Editing an antibody Fv against a cupin from Halogeometricum

The target was a cupin from Halogeometricum: MSESQPKPVVKRAEDVEYGAVGAADGMSKGVLLDASDGAPNFAIRRFALDAGASVPKHTNEVEHEQYVLSGTYTVGIDDEEHEVSEGDSLLIPAGVVHWYRNESDEEGSFLCAVPNGDDSIELQEE

The starting heavy and light chains, each numbered sequentially, were: VH: QVQLQQSGAELMKPGASVKISCKATGYTYKFPFIEWVKQRPGHGLEWIGEILLGRGKTNYNEKFKGKATFTADTSSNTAYMQLSSLTSEDSAVYYCARDDPQFLIYIYYWGQGTSVTVSS VL: DIKMTQSPSSMYASLGERVTITCKASQDIYKQLSWFQQKPGKSPKTLIYRTDQLMDGVPSRFSGSGSGQDYSLTISSLEYEDMGIYYCLQEFGFTHTFGSGTKLEIK

Backbone model:
Amino acid sequence: MSESQPKPVVKRAEDVEYGAVGAADGMSKGVLLDASDGAPNFAIRRFALDAGASVPKHTNEVEHEQYVLSGTYTVGIDDEEHEVSEGDSLLIPAGVVHWYRNESDEEGSFLCAVPNGDDSIELQEE
Amino acid sequence: QVQLQQSGAELMKPGASVKISCKATGYTYKFPFIEWVKQRPGHGLEWIGEILLGRGKTNYNEKFKGKATFTADTSSNTAYMQLSSLTSEDSAVYYCARDDPQFLIYIYYWGQGTSVTVSS
Amino acid sequence: DIKMTQSPSSMYASLGERVTITCKASQDIYKQLSWFQQKPGKSPKTLIYRTDQLMDGVPSRFSGSGSGQDYSLTISSLEYEDMGIYYCLQEFGFTHTFGSGTKLEIK
């Protein structure tokens, strides 16, 4: 039978499919690499925040590690607000309340790395 | 199916404290928000605040800071609200409510309410 | 804090009429607004979340709309069972605010 070891993968940017996140206004999600590509330990996702986007406060059951790819937007983390911009990095531990707001007139975007495992609060597409 | 079961009615004297419980069942999500709402007879609904189970983070309506204190027992999925220094203004029905993280809404499922009566 | 101004405070209407209740927020709440119905002696019941999403089991004569600061609940054809008190709630950010309520009475 085939080995359980993952094979090398290069996924082209144009092959990533994005879907709107139904619980949020103006957020879309693209899965770059995850377990379906053979990644054994974590997934990398790219999120886009339209101009005027707002994501309500929520938590996750796993930590999220983020890197801002473009734009400038606000991230709420517990009781603090942070303006983040291209090149900034964020750690959002499991159970930490956070939200996003893009009050600018340009799209924002970030990479998000999450460990593999159950995260029953993963936002559903509508 | 998520259910919220609140503790029973309380008859209290002025100056006392009361603790109301709200047990949530029928969910698997580790970090639900539990919301607390006050309704006095003949008055509307008033948000008191919330607690995040699993981590215990609280957010209070400023009006209720010093009046209401939230705690939780994560092992039993139970949230508590303590009301201190009771007066006749605290006589009300108190509701708990729970979020639905799939939809990112915070007052989605309602408890049955707990009546607190403070003798004047 | 975000203030919610709900109108009207009370109203009466005939069966079959179209009824509209409004809520205005003191700032943009990004469509994070819910509507609740409360019948006498009962817990409130969520009707609509995120401005226009009907809860399962809510009759299709109920609808919600709005954006920015201005939101409305509409009952397209009033039925006797719709009598009660209606509340909006803004759910933006860490604090939440109910509207003052609208008592709907049937002629």

All structures and binding changes here were computed by prediction, not measured.

Step 1 combined heavy Arg55 to Leu, heavy Leu104 to Ala, heavy Tyr106 to Lys and light Phe94 to Leu. Predicted binding was far looser than for the baseline, here the starting design, and no reliable pose emerged. Heavy Arg55 had formed a salt bridge with target Asp78, heavy Leu104 had rested against target Ala23, Pro56, His58 and Leu123, and both aromatic rings had touched target Lys57. Lost charge pairing and packing may have contributed, but no edit could be singled out.

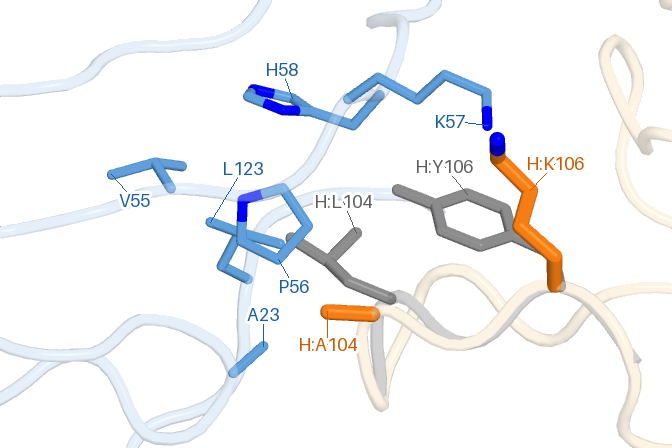
Heavy Leu104 to Ala and Tyr106 to Lys are laid onto the earlier pose near target Pro56, Lys57 and His58, with old side chains gray, new ones orange and target residues blue. Only one of the repeated predictions is pictured each time, with dashes for its possible hydrogen bonds; only those that persist from model to model count as bonds in the text.

In step 2, light Arg50 to Lys, in CDR-L2, appeared inconsequential for predicted binding and was not kept. The hydrogen bond moved from the backbone of target Gly22 to that of Ala23, and packing on Ala23 persisted. Either long, basic side chain could apparently serve this loop.

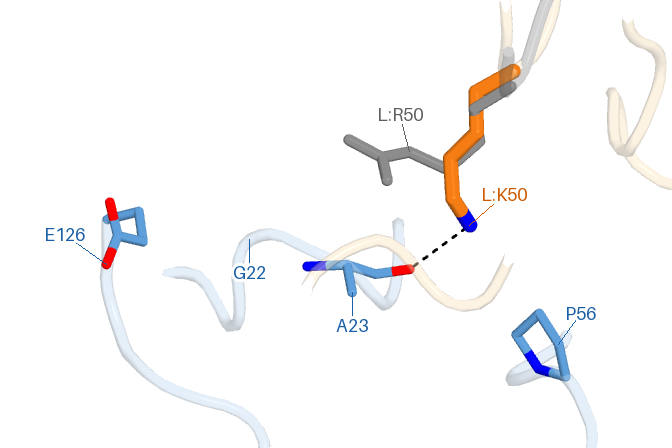
Light Arg50 to Lys is shown with target Gly22 and Ala23.

In step 3, the binder carrying heavy Tyr29 to Gln, heavy Phe31 to Ile, heavy Leu52 to Phe and light Phe92 to Leu was predicted to underperform the baseline by far, and could not be placed with confidence. The original residues had lain against target Ile121, the Thr59 to Glu61 loop and Arg101. Three rings were removed and another added, plausibly spoiling the fit, though their separate effects were unresolved.

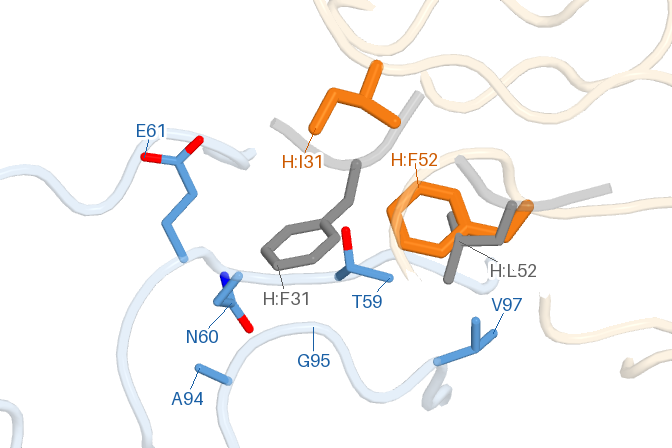
Heavy Phe31 to Ile and Leu52 to Phe are shown with target Thr59, Glu61 and Ala94.

Step 4 made heavy Gln102 to Thr, light Tyr30 to Asn, light Arg50 to Leu and light Phe94 to Tyr, and the model indicated looser binding than the baseline. Light Tyr94 gained hydrogen bonds to target Trp99 and the Asp78 backbone, but gave up packing on Lys57 and Val97. Light Asn30 did not reach target Arg101, light Leu50 could not bond to the target Gly22 backbone, and heavy 102 remained peripheral. The new bonds apparently did not repay the losses, and the set was dropped.

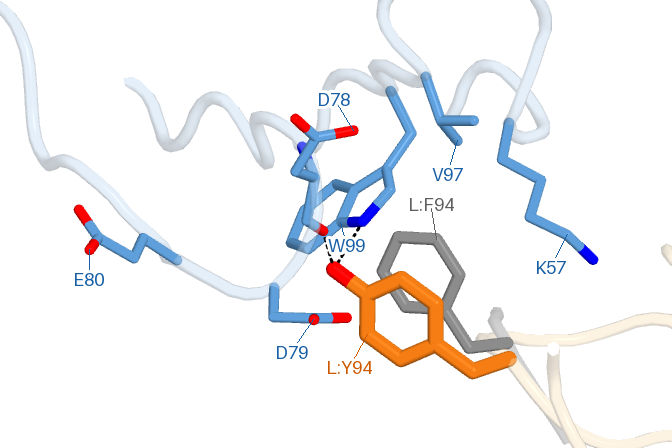
Light Phe94 to Tyr is shown with target Lys57, Asp78 and Trp99.

In step 5, heavy Tyr29 to Lys, Lys30 to His, Phe33 to Gln and Tyr106 to Trp together appeared highly detrimental to predicted binding, leaving no dependable pose. Heavy Tyr29 and Lys30 had met target Ile121 and Glu61, while heavy Phe33 and Tyr106 had both packed on target Lys57. Aromatic faces suit the hydrocarbon stem of a lysine, so disturbing that pair was one possible cause.

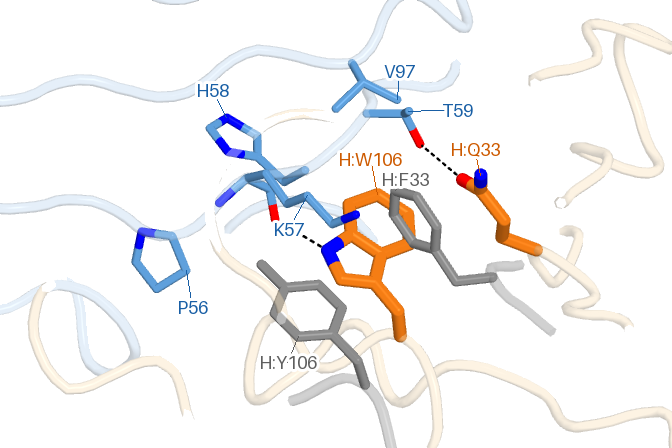
Heavy Tyr106 to Trp and Phe33 to Gln are shown with target Lys57 and Val97.

In step 6, the binder carrying light Tyr30 to His, in CDR-L1, was predicted to outperform the baseline and replaced it. Tyrosine had lain on the target's strand residues Ser54 and Arg101. Histidine kept the Ser54 contact and engaged target Asp25 through packing and a hydrogen bond, suggesting that a compact ring able to donate to a carboxylate suited the site. Elsewhere, light Arg50 settled against target Gly22, and heavy Phe31 left target Thr59.

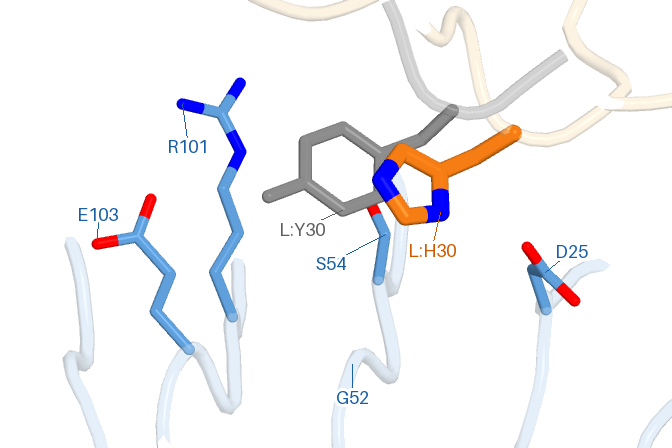
Light Tyr30 to His is shown with target Asp25, Ser54 and Arg101.

Step 7 joined heavy Tyr29 to Asp, heavy Pro32 to Ala, heavy Ile105 to Val and light Phe92 to Tyr. Modelled binding was tighter, and all four entered the baseline. Light Tyr92 kept its ring on target Arg101 and added a hydrogen bond to it. Heavy 29 exchanged contacts with target Thr59, Glu61 and Ile121 for a hydrogen bond to Ser120, at the price of a like charge near Glu61. Heavy 32 and 105 had no lasting target contact before or after, and light His96 lost its bond to target Lys57. The gain could not be assigned to any one edit.

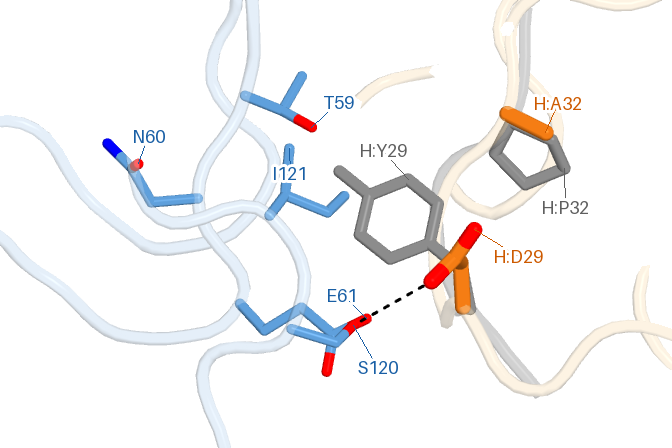
Heavy Tyr29 to Asp and Pro32 to Ala are shown with target Glu61, Ser120 and Ile121.

In step 8, heavy Tyr106 to Asp, in CDR-H3, appeared detrimental to predicted binding and was set aside. Aspartate formed a salt bridge with target Lys57, whereas tyrosine had packed along that residue and hydrogen-bonded to its backbone. Heavy Glu50 already paired with this lysine, so another charge was probably worth less than the fit of the tyrosine.

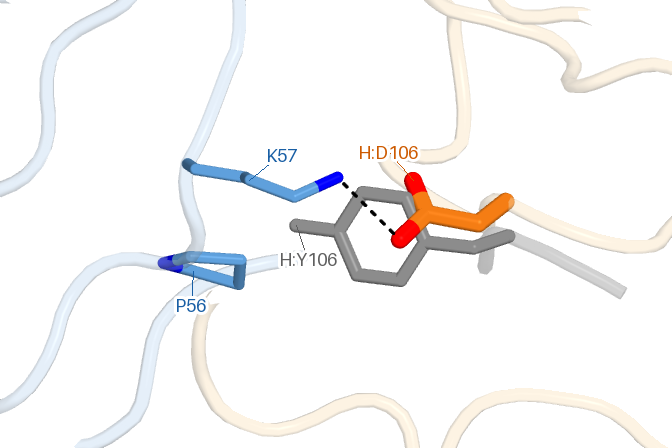
Heavy Tyr106 to Asp is shown with target Pro56 and Lys57.

In step 9, the binder carrying heavy Phe33 to Ser, in CDR-H1, was predicted to fall far short of the baseline, with no trustworthy pose. Phenylalanine had covered target Lys57 and Val97, a surface that a small, polar serine could hardly span. This lone edit suggested a need for nonpolar bulk, consistent with the glutamine in step 5.

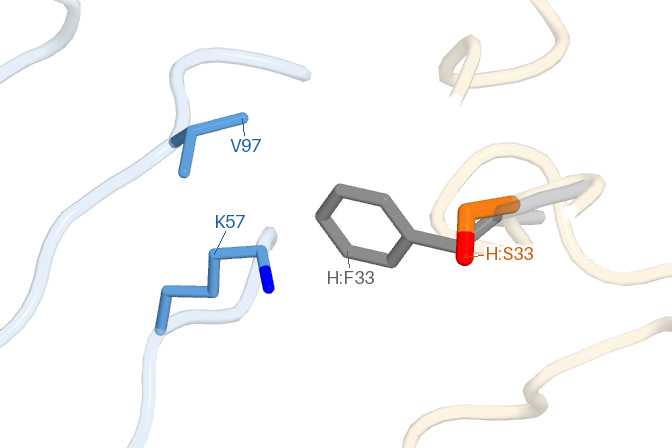
Heavy Phe33 to Ser is laid onto the earlier pose beside target Lys57 and Val97.

Step 10 combined heavy Asp29 to Tyr, heavy Arg55 to Tyr, heavy Leu104 to Phe and light Gly93 to Ser. Binding was expected to be far looser, and the baseline stood. Heavy Tyr55 still touched target Gly95 and Val96, but reduced the Asp78 salt bridge to a hydrogen bond and lost the bond to the Gly95 backbone. Heavy Phe104 traded target Pro56 for Ile121, heavy 29 traded Ser120 for Ile121, and light 93 lost a faint contact with target Arg101. Weaker polar anchoring was a plausible but unisolated cause.

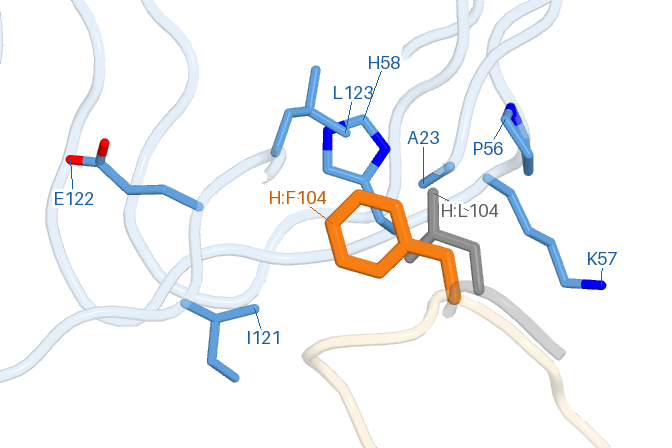
Heavy Leu104 to Phe is shown with target Ala23, Pro56, His58 and Ile121.

In step 11, heavy Lys30 to Arg appeared neutral for predicted binding, and lysine stayed. Both residues packed on target Glu61 and bonded to it through their own backbone, which may explain the tolerance. An extra hydrogen bond from arginine to the Glu61 backbone brought no evident benefit.

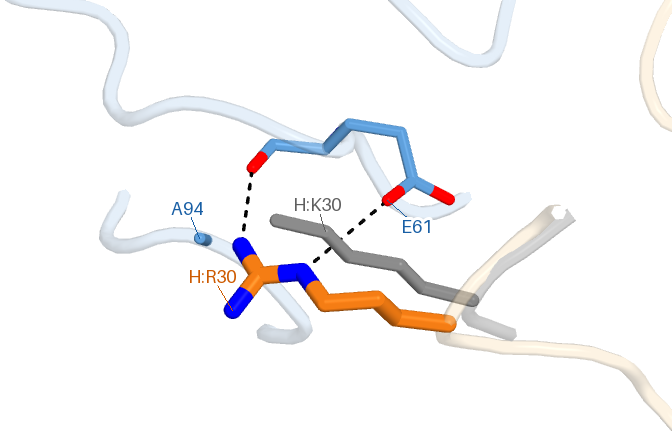
Heavy Lys30 to Arg is shown with target Glu61 and Ala94.

In step 12, the binder carrying light Phe94 to Leu, in CDR-L3, was predicted to match the baseline and was not adopted. Packing on target Trp99 disappeared, while the light Leu94 backbone and light His96 both gained hydrogen bonds to target Lys57. These changes may have balanced, and they suggested that the loss in step 1 arose mainly from the heavy-chain edits.

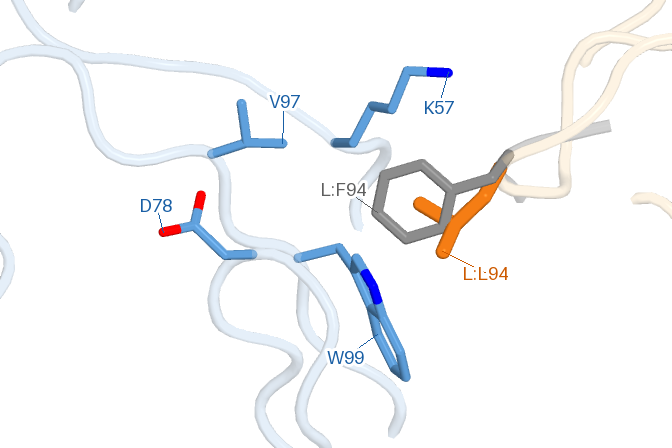
Light Phe94 to Leu is shown with target Lys57 and Trp99.

Step 13 made heavy Lys30 to Arg, Phe31 to Trp, Leu104 to Gln and Tyr106 to Arg. Computed binding was far looser than the baseline, and the pose was uncertain. Since Arg30 alone had been tolerated, suspicion fell on the others. They enlarged the ring lying on target Glu61, Ala94 and Gly95, put an amide in a largely nonpolar site by target Ala23 and Pro56, and brought positive charge toward target Lys57.

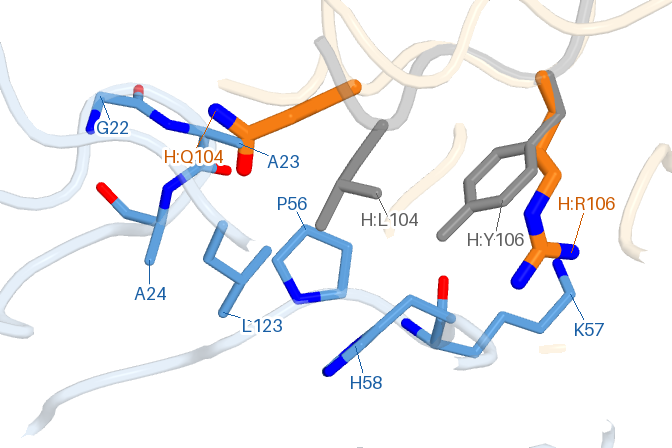
Heavy Leu104 to Gln and Tyr106 to Arg are laid onto the earlier pose near target Ala23, Pro56 and Lys57.

In step 14, light His96 to Tyr, in CDR-L3, appeared beneficial to predicted binding and joined the baseline. Histidine had only grazed target Lys57, whereas tyrosine hydrogen-bonded to it, probably because the longer side chain brought an acceptor within reach. Light Arg50 also regained packing on target Gly22, lost in step 7.

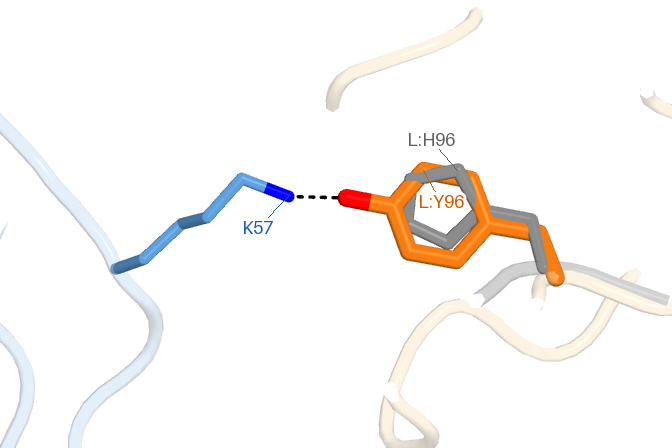
Light His96 to Tyr is shown with target Lys57.

In step 15, the binder carrying heavy Leu52 to Phe, in CDR-H2, was predicted to bind far less well than the baseline and was discarded. The ring retained target Thr59 and added Val97, and light His30 gained a bond to the target Gly52 backbone. However, heavy Asp29 and Lys30 lost their hydrogen bonds to target Ser120 and Glu61, and heavy Phe31 left target Ala94. The extra bulk seemed to dislodge CDR-H1, which may also have happened in step 3.

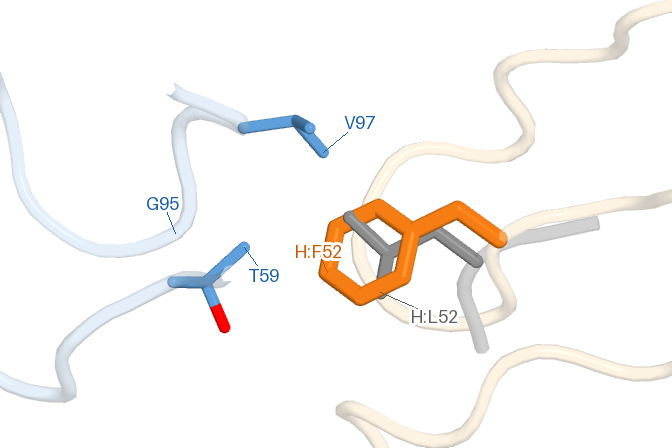
Heavy Leu52 to Phe is shown with target Thr59, Gly95 and Val97.

The best design came from step 14 and carried heavy Asp29, Ala32 and Val105 with light His30, Tyr92 and Tyr96. It had a confidently modelled interface and was predicted to bind far better than the start.

Its sequences were: VH: QVQLQQSGAELMKPGASVKISCKATGYTDKFAFIEWVKQRPGHGLEWIGEILLGRGKTNYNEKFKGKATFTADTSSNTAYMQLSSLTSEDSAVYYCARDDPQFLVYIYYWGQGTSVTVSS VL: DIKMTQSPSSMYASLGERVTITCKASQDIHKQLSWFQQKPGKSPKTLIYRTDQLMDGVPSRFSGSGSGQDYSLTISSLEYEDMGIYYCLQEYGFTYTFGSGTKLEIK

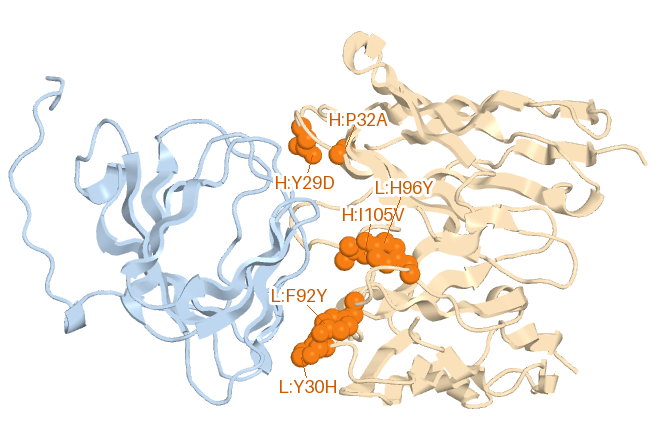
The final complex is shown with the target pale blue, the binder pale orange and the side chains that differ from the start as orange spheres.

The predictions favored a binder that surrounded target Lys57, with aromatic packing from heavy Phe33 and Tyr106, a salt bridge from heavy Glu50 and a hydrogen bond from light Tyr96. They also favored histidine at light 30 beside target Asp25, and leucine at heavy 52 against target Thr59. On evidence from combined edits only, they favored heavy Arg55 opposite target Asp78, heavy Phe31 on Ala94 and Gly95, heavy Leu104 by Ala23 and Pro56, heavy Asp29 near Ser120, and light Tyr92 on Arg101. Lysine or arginine served equally at heavy 30 and light 50, as did phenylalanine or leucine at light 94. The changes to avoid were a small polar residue at heavy 33, added bulk at heavy 52, and a charge in place of the ring at heavy 106.